# A nanobody on the helix, loop and strand surface of KhpA

The binder covers a patch of KhpA, an RNA-binding protein from Acidobacteriota, made of two helical segments, the glycine-rich loop between them and the neighbouring strands. The patch mixes basic side chains with a few aliphatic ones, and has acidic residues near the end of the chain.

Target sequence, which may be one domain of the protein: MKEAVELILKKLVREADAVDVREIERDRSTTVIEVRVAQTDVGKVIGRQGRTVKALRSLLHAAGQKHNRRYVLDIVEE

Starting nanobody (VHH) sequence: EVQVVESGGGLVQPGGSLRLSCAASGFSSSSRIIYIAWYRQAPGNQHERVAIIYSDGYTIYRDSVKGRFTISRDNAKNTGYLQMNSLKSEDTAVYYCATLFEDEDEPGKVDFYWGQGTQVTVSS

Co-folded model of the target and the binder:
């Protein structure tokens, strides 16, 4: 999953080289997709009224049903 | 002038509870809060995110506080809350409320504001 999320984010942001996506298994059924982008790109990942991040979460929900996993999308800021 | 103000910190015994509040004000009518997050910093440590809540109610918690802390928000009042139960000595820190704003007149432009922090001390 991280590769797909990384590809999508690199198309959305200005600073593609700052995109860092990690998969962290929280337990047997939950995986966290941890996302870092340049501070100036956070708005692009969230999207107007949160629509972009909500769409990414819906995509991950659909993929989770196929893989019998719960994916959590976490946009982390330093 | 945008202001973010935390309240509700204090001294509490282990096992006790506190509720922190975060009030945002001074932003324009075209701005909206995208998320509210609580960070903390203990002496000698880096800032760490404790919990975050997005405008649609999506929440994420740090593993060490999951099940003990509950983040919530009142979108109409632009206020966030952190209910902290079963407090432990390792929860001792300065707690900061952070908010991310979007300006509807300039989509994609976001601004980030931190409060001054509120001290939480868990000690017998």
């Amino acid at each position: 999953m991280k590769e797909a999320v990384e590809l999508i984010l690199k198309k959305l942001v200005r600073e593609a080289d700052a995109v860092d996506v990690r998969e962290i298994e929280r337990d047997r059924s939950t995986t966290v997709i941890e996302v870092r982008v340049a501070q100036t790109d956070v708005g692009k990942v969230i999207g107007r009224q949160g629509r972009t991040v909500k769409a990414l979460r819906s995509l991950l929900h659909a993929a989770g049903q196929k893989h019998n996993r719960r994916y959590v999308l976490d946009i982390v800021e330093e | 002038e945008v202001q973010v103000v935390e309240s509700g910190g204090g001294l509490v015994q282990p096992g006790g509870s506190l509720r922190l509040s975060c009030a945002a004000s001074g932003f324009s009518s075209s701005s909206r809060i995208i998320y509210i997050a609580w960070y903390r910093q203990a002496p000698g440590n880096q800032h760490e995110r404790v919990a975050i809540i997005y405008s649609d109610g999506y929440t994420i918690y740090r593993d060490s506080v999951k099940g003990r802390f509950t983040i919530s928000r009142d979108n109409a009042k632009n206020t966030g809350y952190l209910q902290m139960n079963s407090l432990k000595s390792e929860d001792t820190a300065v707690y900061y409320c952070a908010t991310l704003f979007e300006d509807e007149d300039e989509p994609g432009k976001v601004d980030f504001y931190w409060g001054q922090g509120t001290q939480v001390t868990v000690s017998s």

Numbering runs sequentially along each chain, without an antibody scheme. Every structure and outcome here comes from computational prediction, and none from an assay. Each round mutates the baseline, the best design so far, and is compared with it.

## CDR1 and CDR2 at target E77 and R57

Round 1. In this binder, Y35K is predicted to reduce binding. Y35, in CDR1, lies against target E77 and hydrogen bonds to it. A lysine could in principle pair with that glutamate, but the variant has no reliable modelled pose. An opposite charge alone seems a poor substitute for the tyrosine's ring and hydroxyl, and Y35 stays.

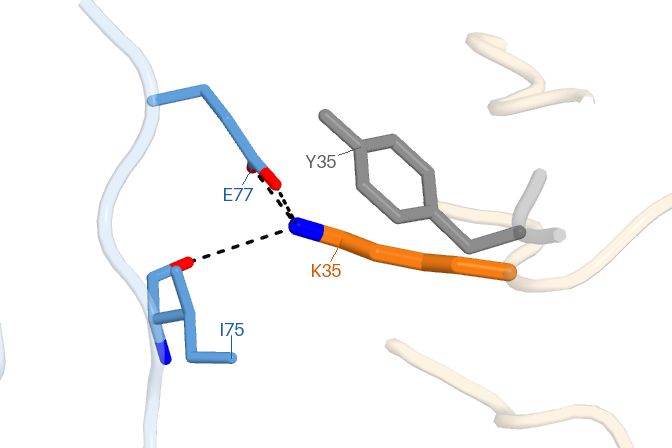
Y35K near target I75 and E77, with the old side chain in gray, the new one in orange and target residues in blue. These views use one predicted model apiece and draw its polar contacts as dashes; the text follows the consensus of the predictions, so the two can differ.

Round 2. Y54I is worth a look, because it severely impairs predicted binding. Y54, in CDR2, rests against target R57, and with isoleucine the binder cannot be placed with confidence. A flat aromatic side chain is a common partner for arginine, and a shorter, branched one may fail to reproduce that fit. The baseline is unchanged.

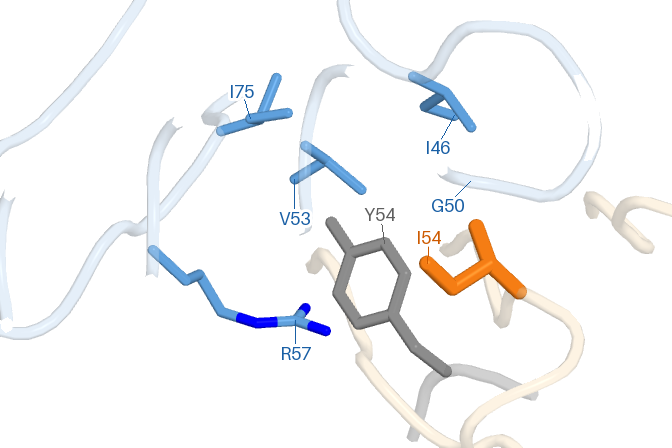
Y54I with target I46, G50, V53, R57 and I75.

## The CDR3 loop and the CDR2 face

Round 3 is G108D. Predicted outcome: a gain of affinity. G108, in CDR3, only grazes target G43, while the aspartate grazes both G43 and K44 on the same helix. Elsewhere, binder R32 loses its contact with target Q49. A negative charge near K44 may help, though such light contacts do not establish the cause. G108D enters the baseline.

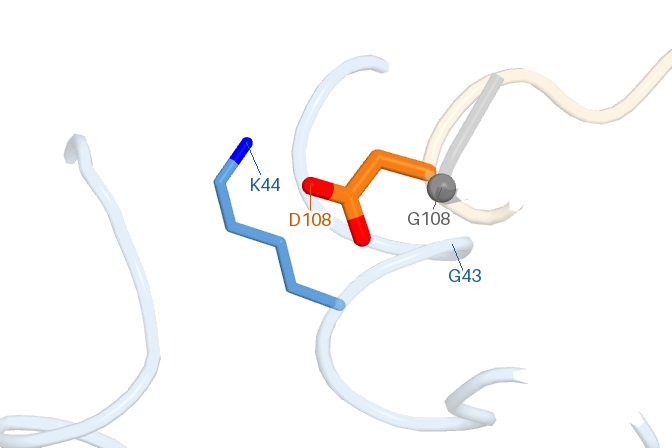
G108D beside target G43 and K44.

Round 4. With Y54S+E104A, the binder is expected to grip the target far worse. Serine removes the ring that meets target R57, and alanine removes a CDR3 carboxylate that brushes target R48. No dependable pose emerges. Either loss could matter on this basic surface, and the round cannot separate them. Neither mutation is kept.

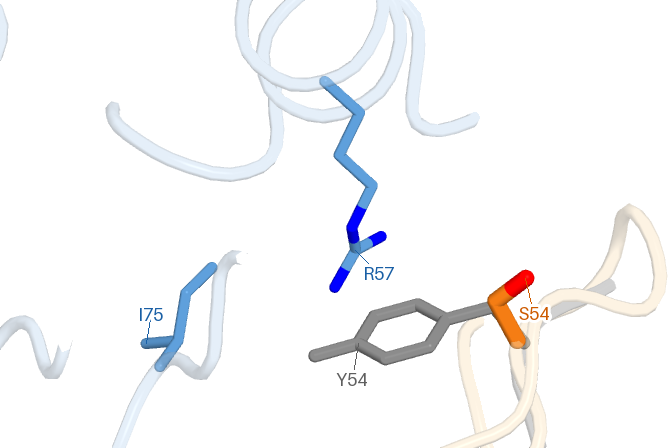
Y54S with target R57 and I75, the variant laid onto the earlier design's pose.

Round 5. Y58I leaves the modelled hold on the target far looser than the baseline's. Y58, in CDR2, lies against target R57 and hydrogen bonds to the backbone of target L73, so it spans a helix and a strand. The variant's placement is uncertain, but isoleucine plausibly lacks the shape and reach to serve both. Y58 stays.

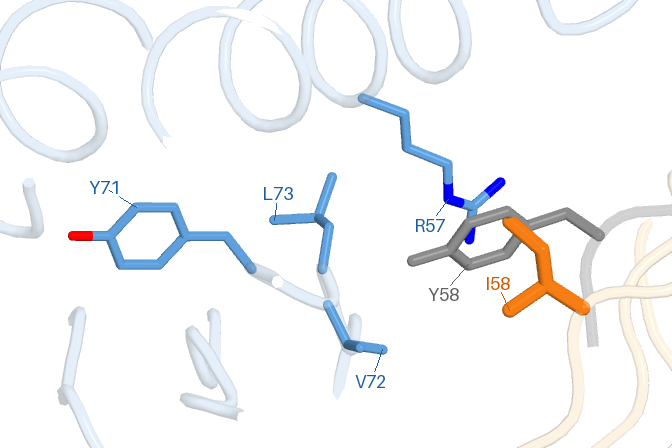
Y58I with target R57, Y71, V72 and L73.

Round 6. In this binder, I60V+D108G sharply reduces predicted binding. I60, in CDR2, sits on target strand residues V72 and D74, and valine shortens it by one carbon. D108G removes the aspartate near target G43 and K44, undoing round 3. The loss is larger than that round's gain, which suggests that the shorter side chain also costs something, although there is no trustworthy pose to inspect. The baseline keeps I60 and D108.

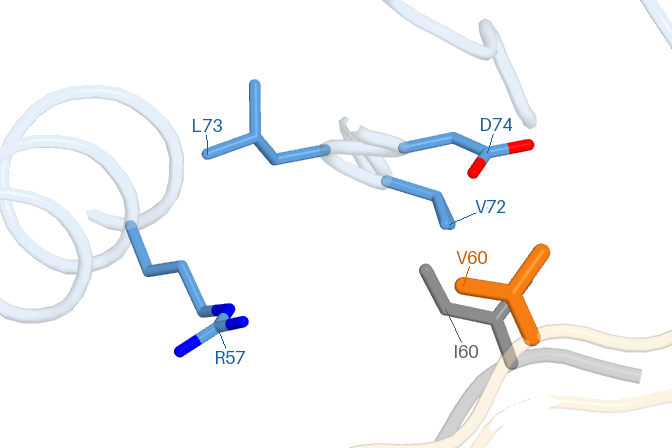
I60V with target R57, V72, L73 and D74.

Round 7. Y54V merits a look, as it greatly impairs computed binding. Valine offers target R57 even less surface than isoleucine does, and again the complex has no reliable arrangement. Hydrophobic character alone appears insufficient here, and the mutation is dropped.

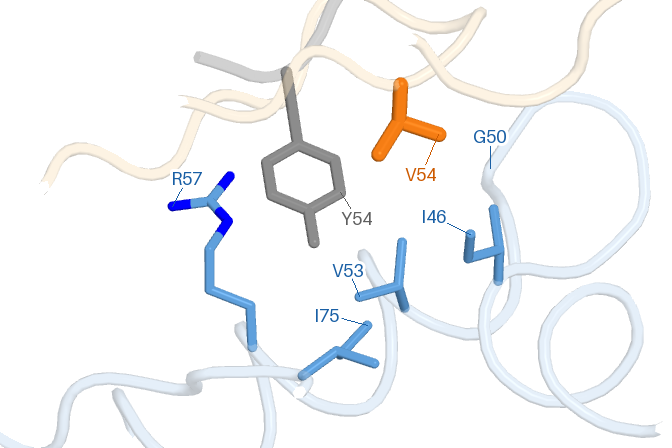
Y54V with target I46, G50, V53, R57 and I75.

Round 8 is Y54F. Predicted outcome: a large loss of affinity. Phenylalanine keeps the ring that lies against target R57 and lacks only the hydroxyl, yet the binder's position becomes uncertain. This points to a role for the hydroxyl. The baseline shows no hydrogen bond from Y54 to the target, so the contacts leave that role unexplained. Y54 stays.

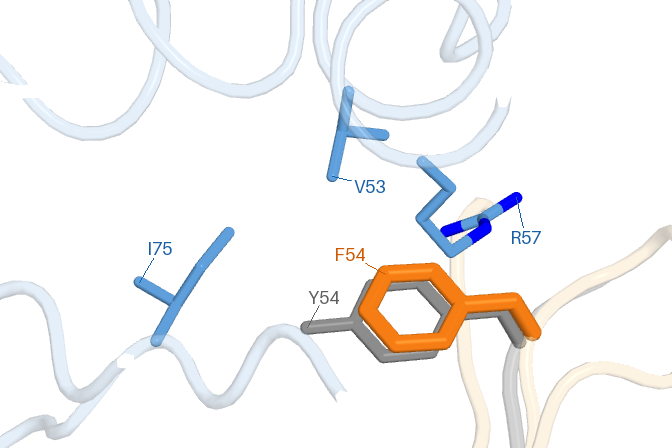
Y54F with target V53, R57 and I75.

## Around target E77 and R57

Round 9. With F112K, the binder is predicted to grip the target far better. Both the old and the new side chain at this CDR3 position make only glancing contact with target E77, while binder R32 regains its contact with target Q49. Lysine may suit the nearby negative charge better than a hydrophobic ring does, but no salt bridge appears, and the contacts do not account for the size of the gain. F112K joins G108D in the baseline.

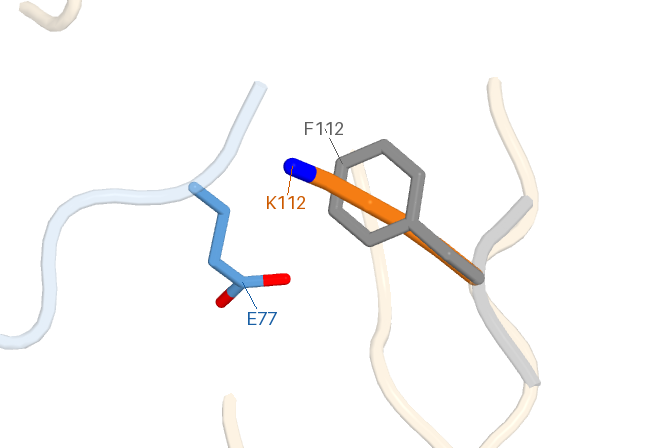
F112K beside target E77.

Round 10. Y35I leaves the computed hold looser than the baseline's. Isoleucine gives up the hydrogen bond and packing with target E77, only skimming that residue and target V42, and the binder shifts. In the new pose, binder I34 trades target I46 for V42, and binder Y54 hydrogen bonds to target D74 and the backbone of I75. However, binder R32 leaves target Q49, and binder Y58 loses its bond to target L73. The new contacts apparently do not repay the lost ones, and Y35 is retained.

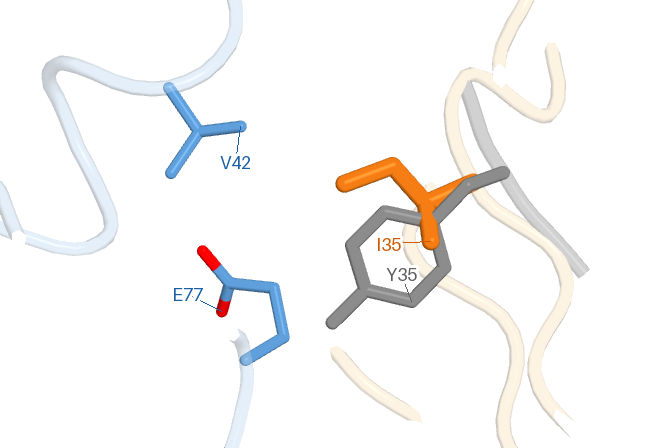
Y35I with target V42 and E77, the old binder laid onto the new pose.

Round 11. In this binder, Y35G greatly reduces modelled binding. The interactions with target E77 disappear, glycine makes no lasting contact in their place, and binder R32 again comes off target Q49. Besides removing the side chain, glycine may make the CDR1 backbone more flexible. The baseline stands.

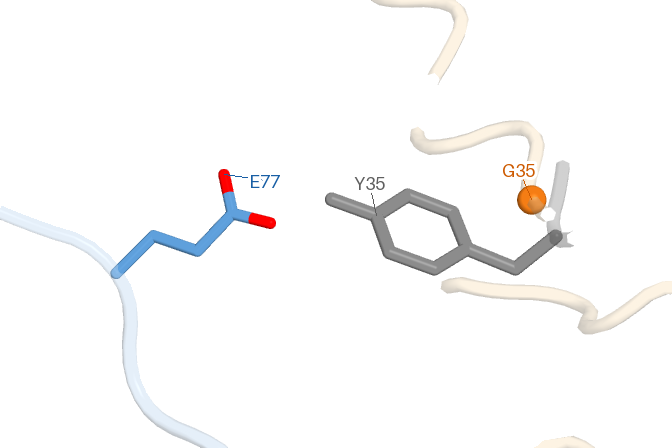
Y35G beside target E77.

Round 12. Y54A is worth noting, because it strongly impairs predicted binding. Alanine leaves only a methyl group where the tyrosine meets target R57, and no convincing pose results. Since a small side chain fares as poorly as the branched ones, the likely problem is the missing tyrosine more than crowding by its replacement. Y54 stays.

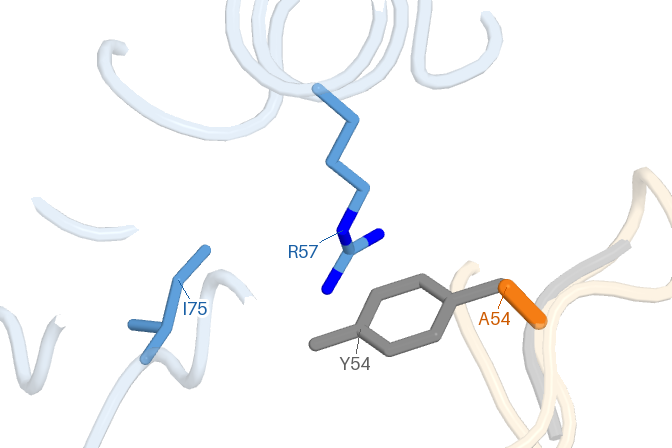
Y54A with target R57 and I75, the variant laid onto the earlier design's pose.

## The target's glycine-rich loop and adjoining helix

Round 13 is E102Q+D108T, both in CDR3. Predicted outcome: a gain of affinity. E102 hydrogen bonds to the backbone of target Q49. Q102 keeps that bond, adds one to the backbone of target G47 and settles against target R48. An amide can donate as well as accept hydrogen bonds, which may suit this loop's backbone.

At position 108, the aspartate by now rests against target K44, and threonine does the same, so that contact does not require a negative charge. The visible changes centre on Q102, but neither mutation is tested alone and the gain belongs to the pair. Both enter the baseline.

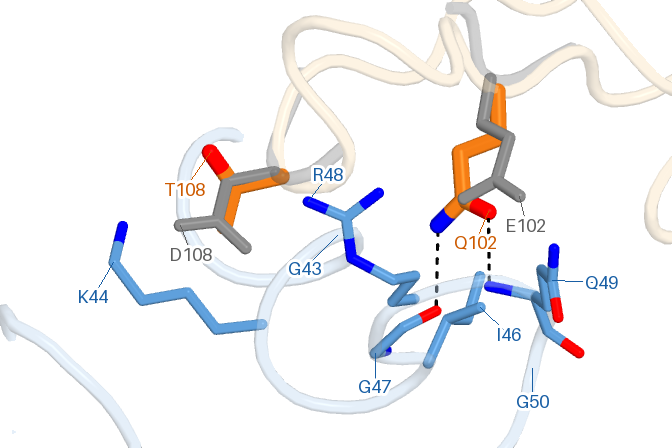
E102Q+D108T with target G43, K44, I46, G47, R48, Q49 and G50.

Round 14. With T108H, the binder is expected to grip the target about the same. Histidine keeps the contact with target K44 and extends onto G43. The position seems to have room for a larger polar side chain, but the added contact brings no clear benefit. T108 remains in the baseline.

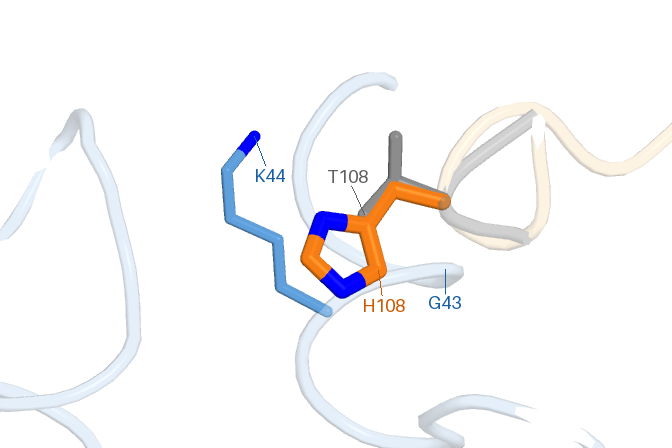
T108H beside target G43 and K44.

Round 15. R32L+V110H leaves the predicted hold looser than the baseline's. In CDR1, leucine lies against target Q49 as arginine does. In CDR3, V110 covers target V42 and G43, whereas histidine retains only V42, and binder T108 loses its contact with target K44. A bulkier, more polar residue may sit less well on this helix, although a cost from R32L cannot be excluded. Neither is carried forward.

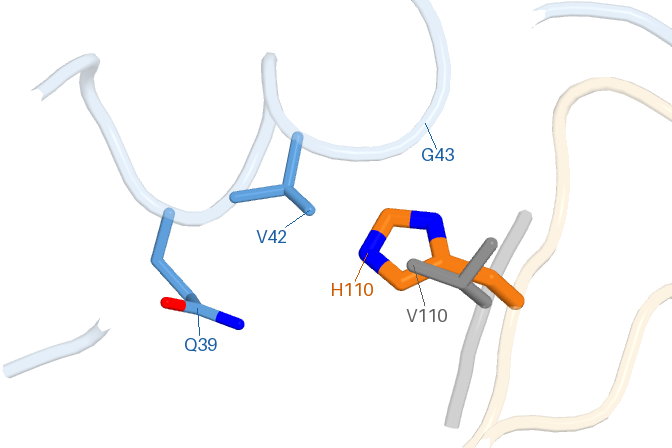
V110H with target Q39, V42 and G43.

## Binder positions 54 and 35

Round 16. In this binder, Y54M is computed to reduce binding steeply. Where tyrosine packs against target R57, methionine only brushes V53 and R57. Binder D56 gains a salt bridge to R57, but this apparently cannot compensate. A long, flexible side chain seems no better a stand-in than the others, and Y54 stays.

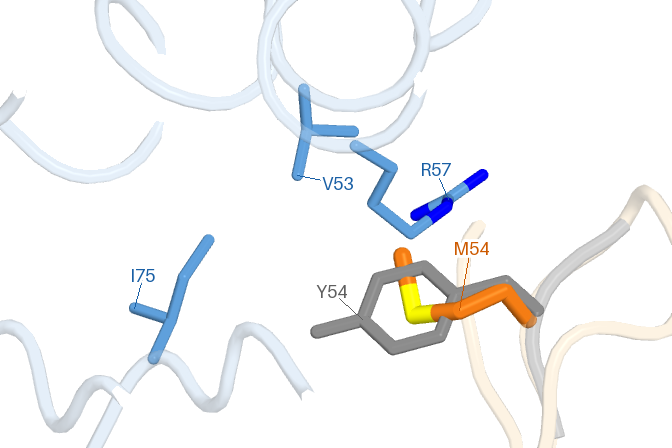
Y54M with target V53, R57 and I75.

Round 17. Y35A deserves a look, because it impairs predicted binding. Alanine loses the hydrogen bond and packing with target E77 and finds no stable contact of its own. The loss is milder than with glycine, perhaps because alanine better preserves the local backbone; binder R32 also stays on target Q49 here. The baseline is unchanged.

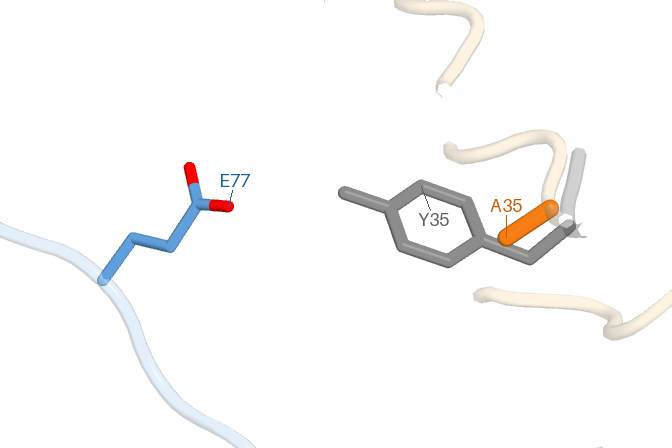
Y35A beside target E77.

## The whole interface

The best design in the series is the baseline from round 13, which differs from the start by E102Q+G108T+F112K, all in CDR3. It ranks far above the start, and its interface is predicted with confidence.

Final sequence: EVQVVESGGGLVQPGGSLRLSCAASGFSSSSRIIYIAWYRQAPGNQHERVAIIYSDGYTIYRDSVKGRFTISRDNAKNTGYLQMNSLKSEDTAVYYCATLFQDEDEPTKVDKYWGQGTQVTVSS

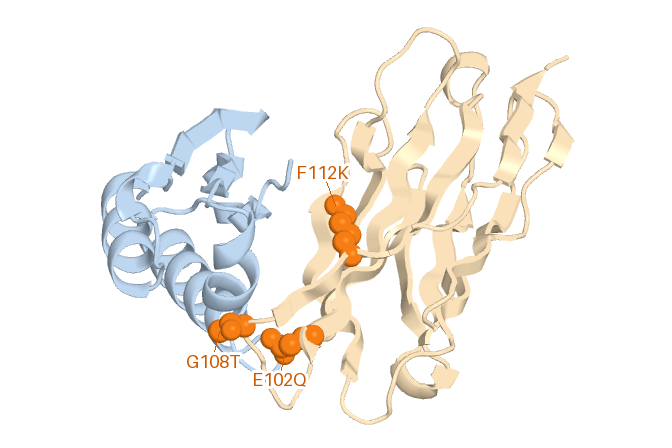
The whole final complex, with the target in pale blue, the binder in pale orange and the side chains that differ from the start as orange spheres.

The predictions favor a binder built around tyrosines: Y35 against target E77, Y54 against target R57, and Y58 between R57 and the backbone of target L73. Position 54 looks especially strict, since every variant there, even phenylalanine, shows a large predicted loss. On the strands, binder I60 covers target V72 and D74, and is best left at its full length. Framework residues R49 and D63 form modelled salt bridges with target D74 and R26, respectively, though no round tests them.

In CDR3, the predictions favor lysine over phenylalanine at 112, near target E77. They also favor glutamine at 102, along the target loop's backbone, in combination with threonine at 108, beside target K44. Histidine serves about as well at 108, while the compact valine is the safer choice at 110, on the evidence of a paired mutation.

The changes to avoid are replacing any of those tyrosines and putting glycine at 35 or 108. A new hydrogen bond or salt bridge elsewhere is no reason to give up one of these tyrosines, because the variants that make that trade are predicted to bind less well.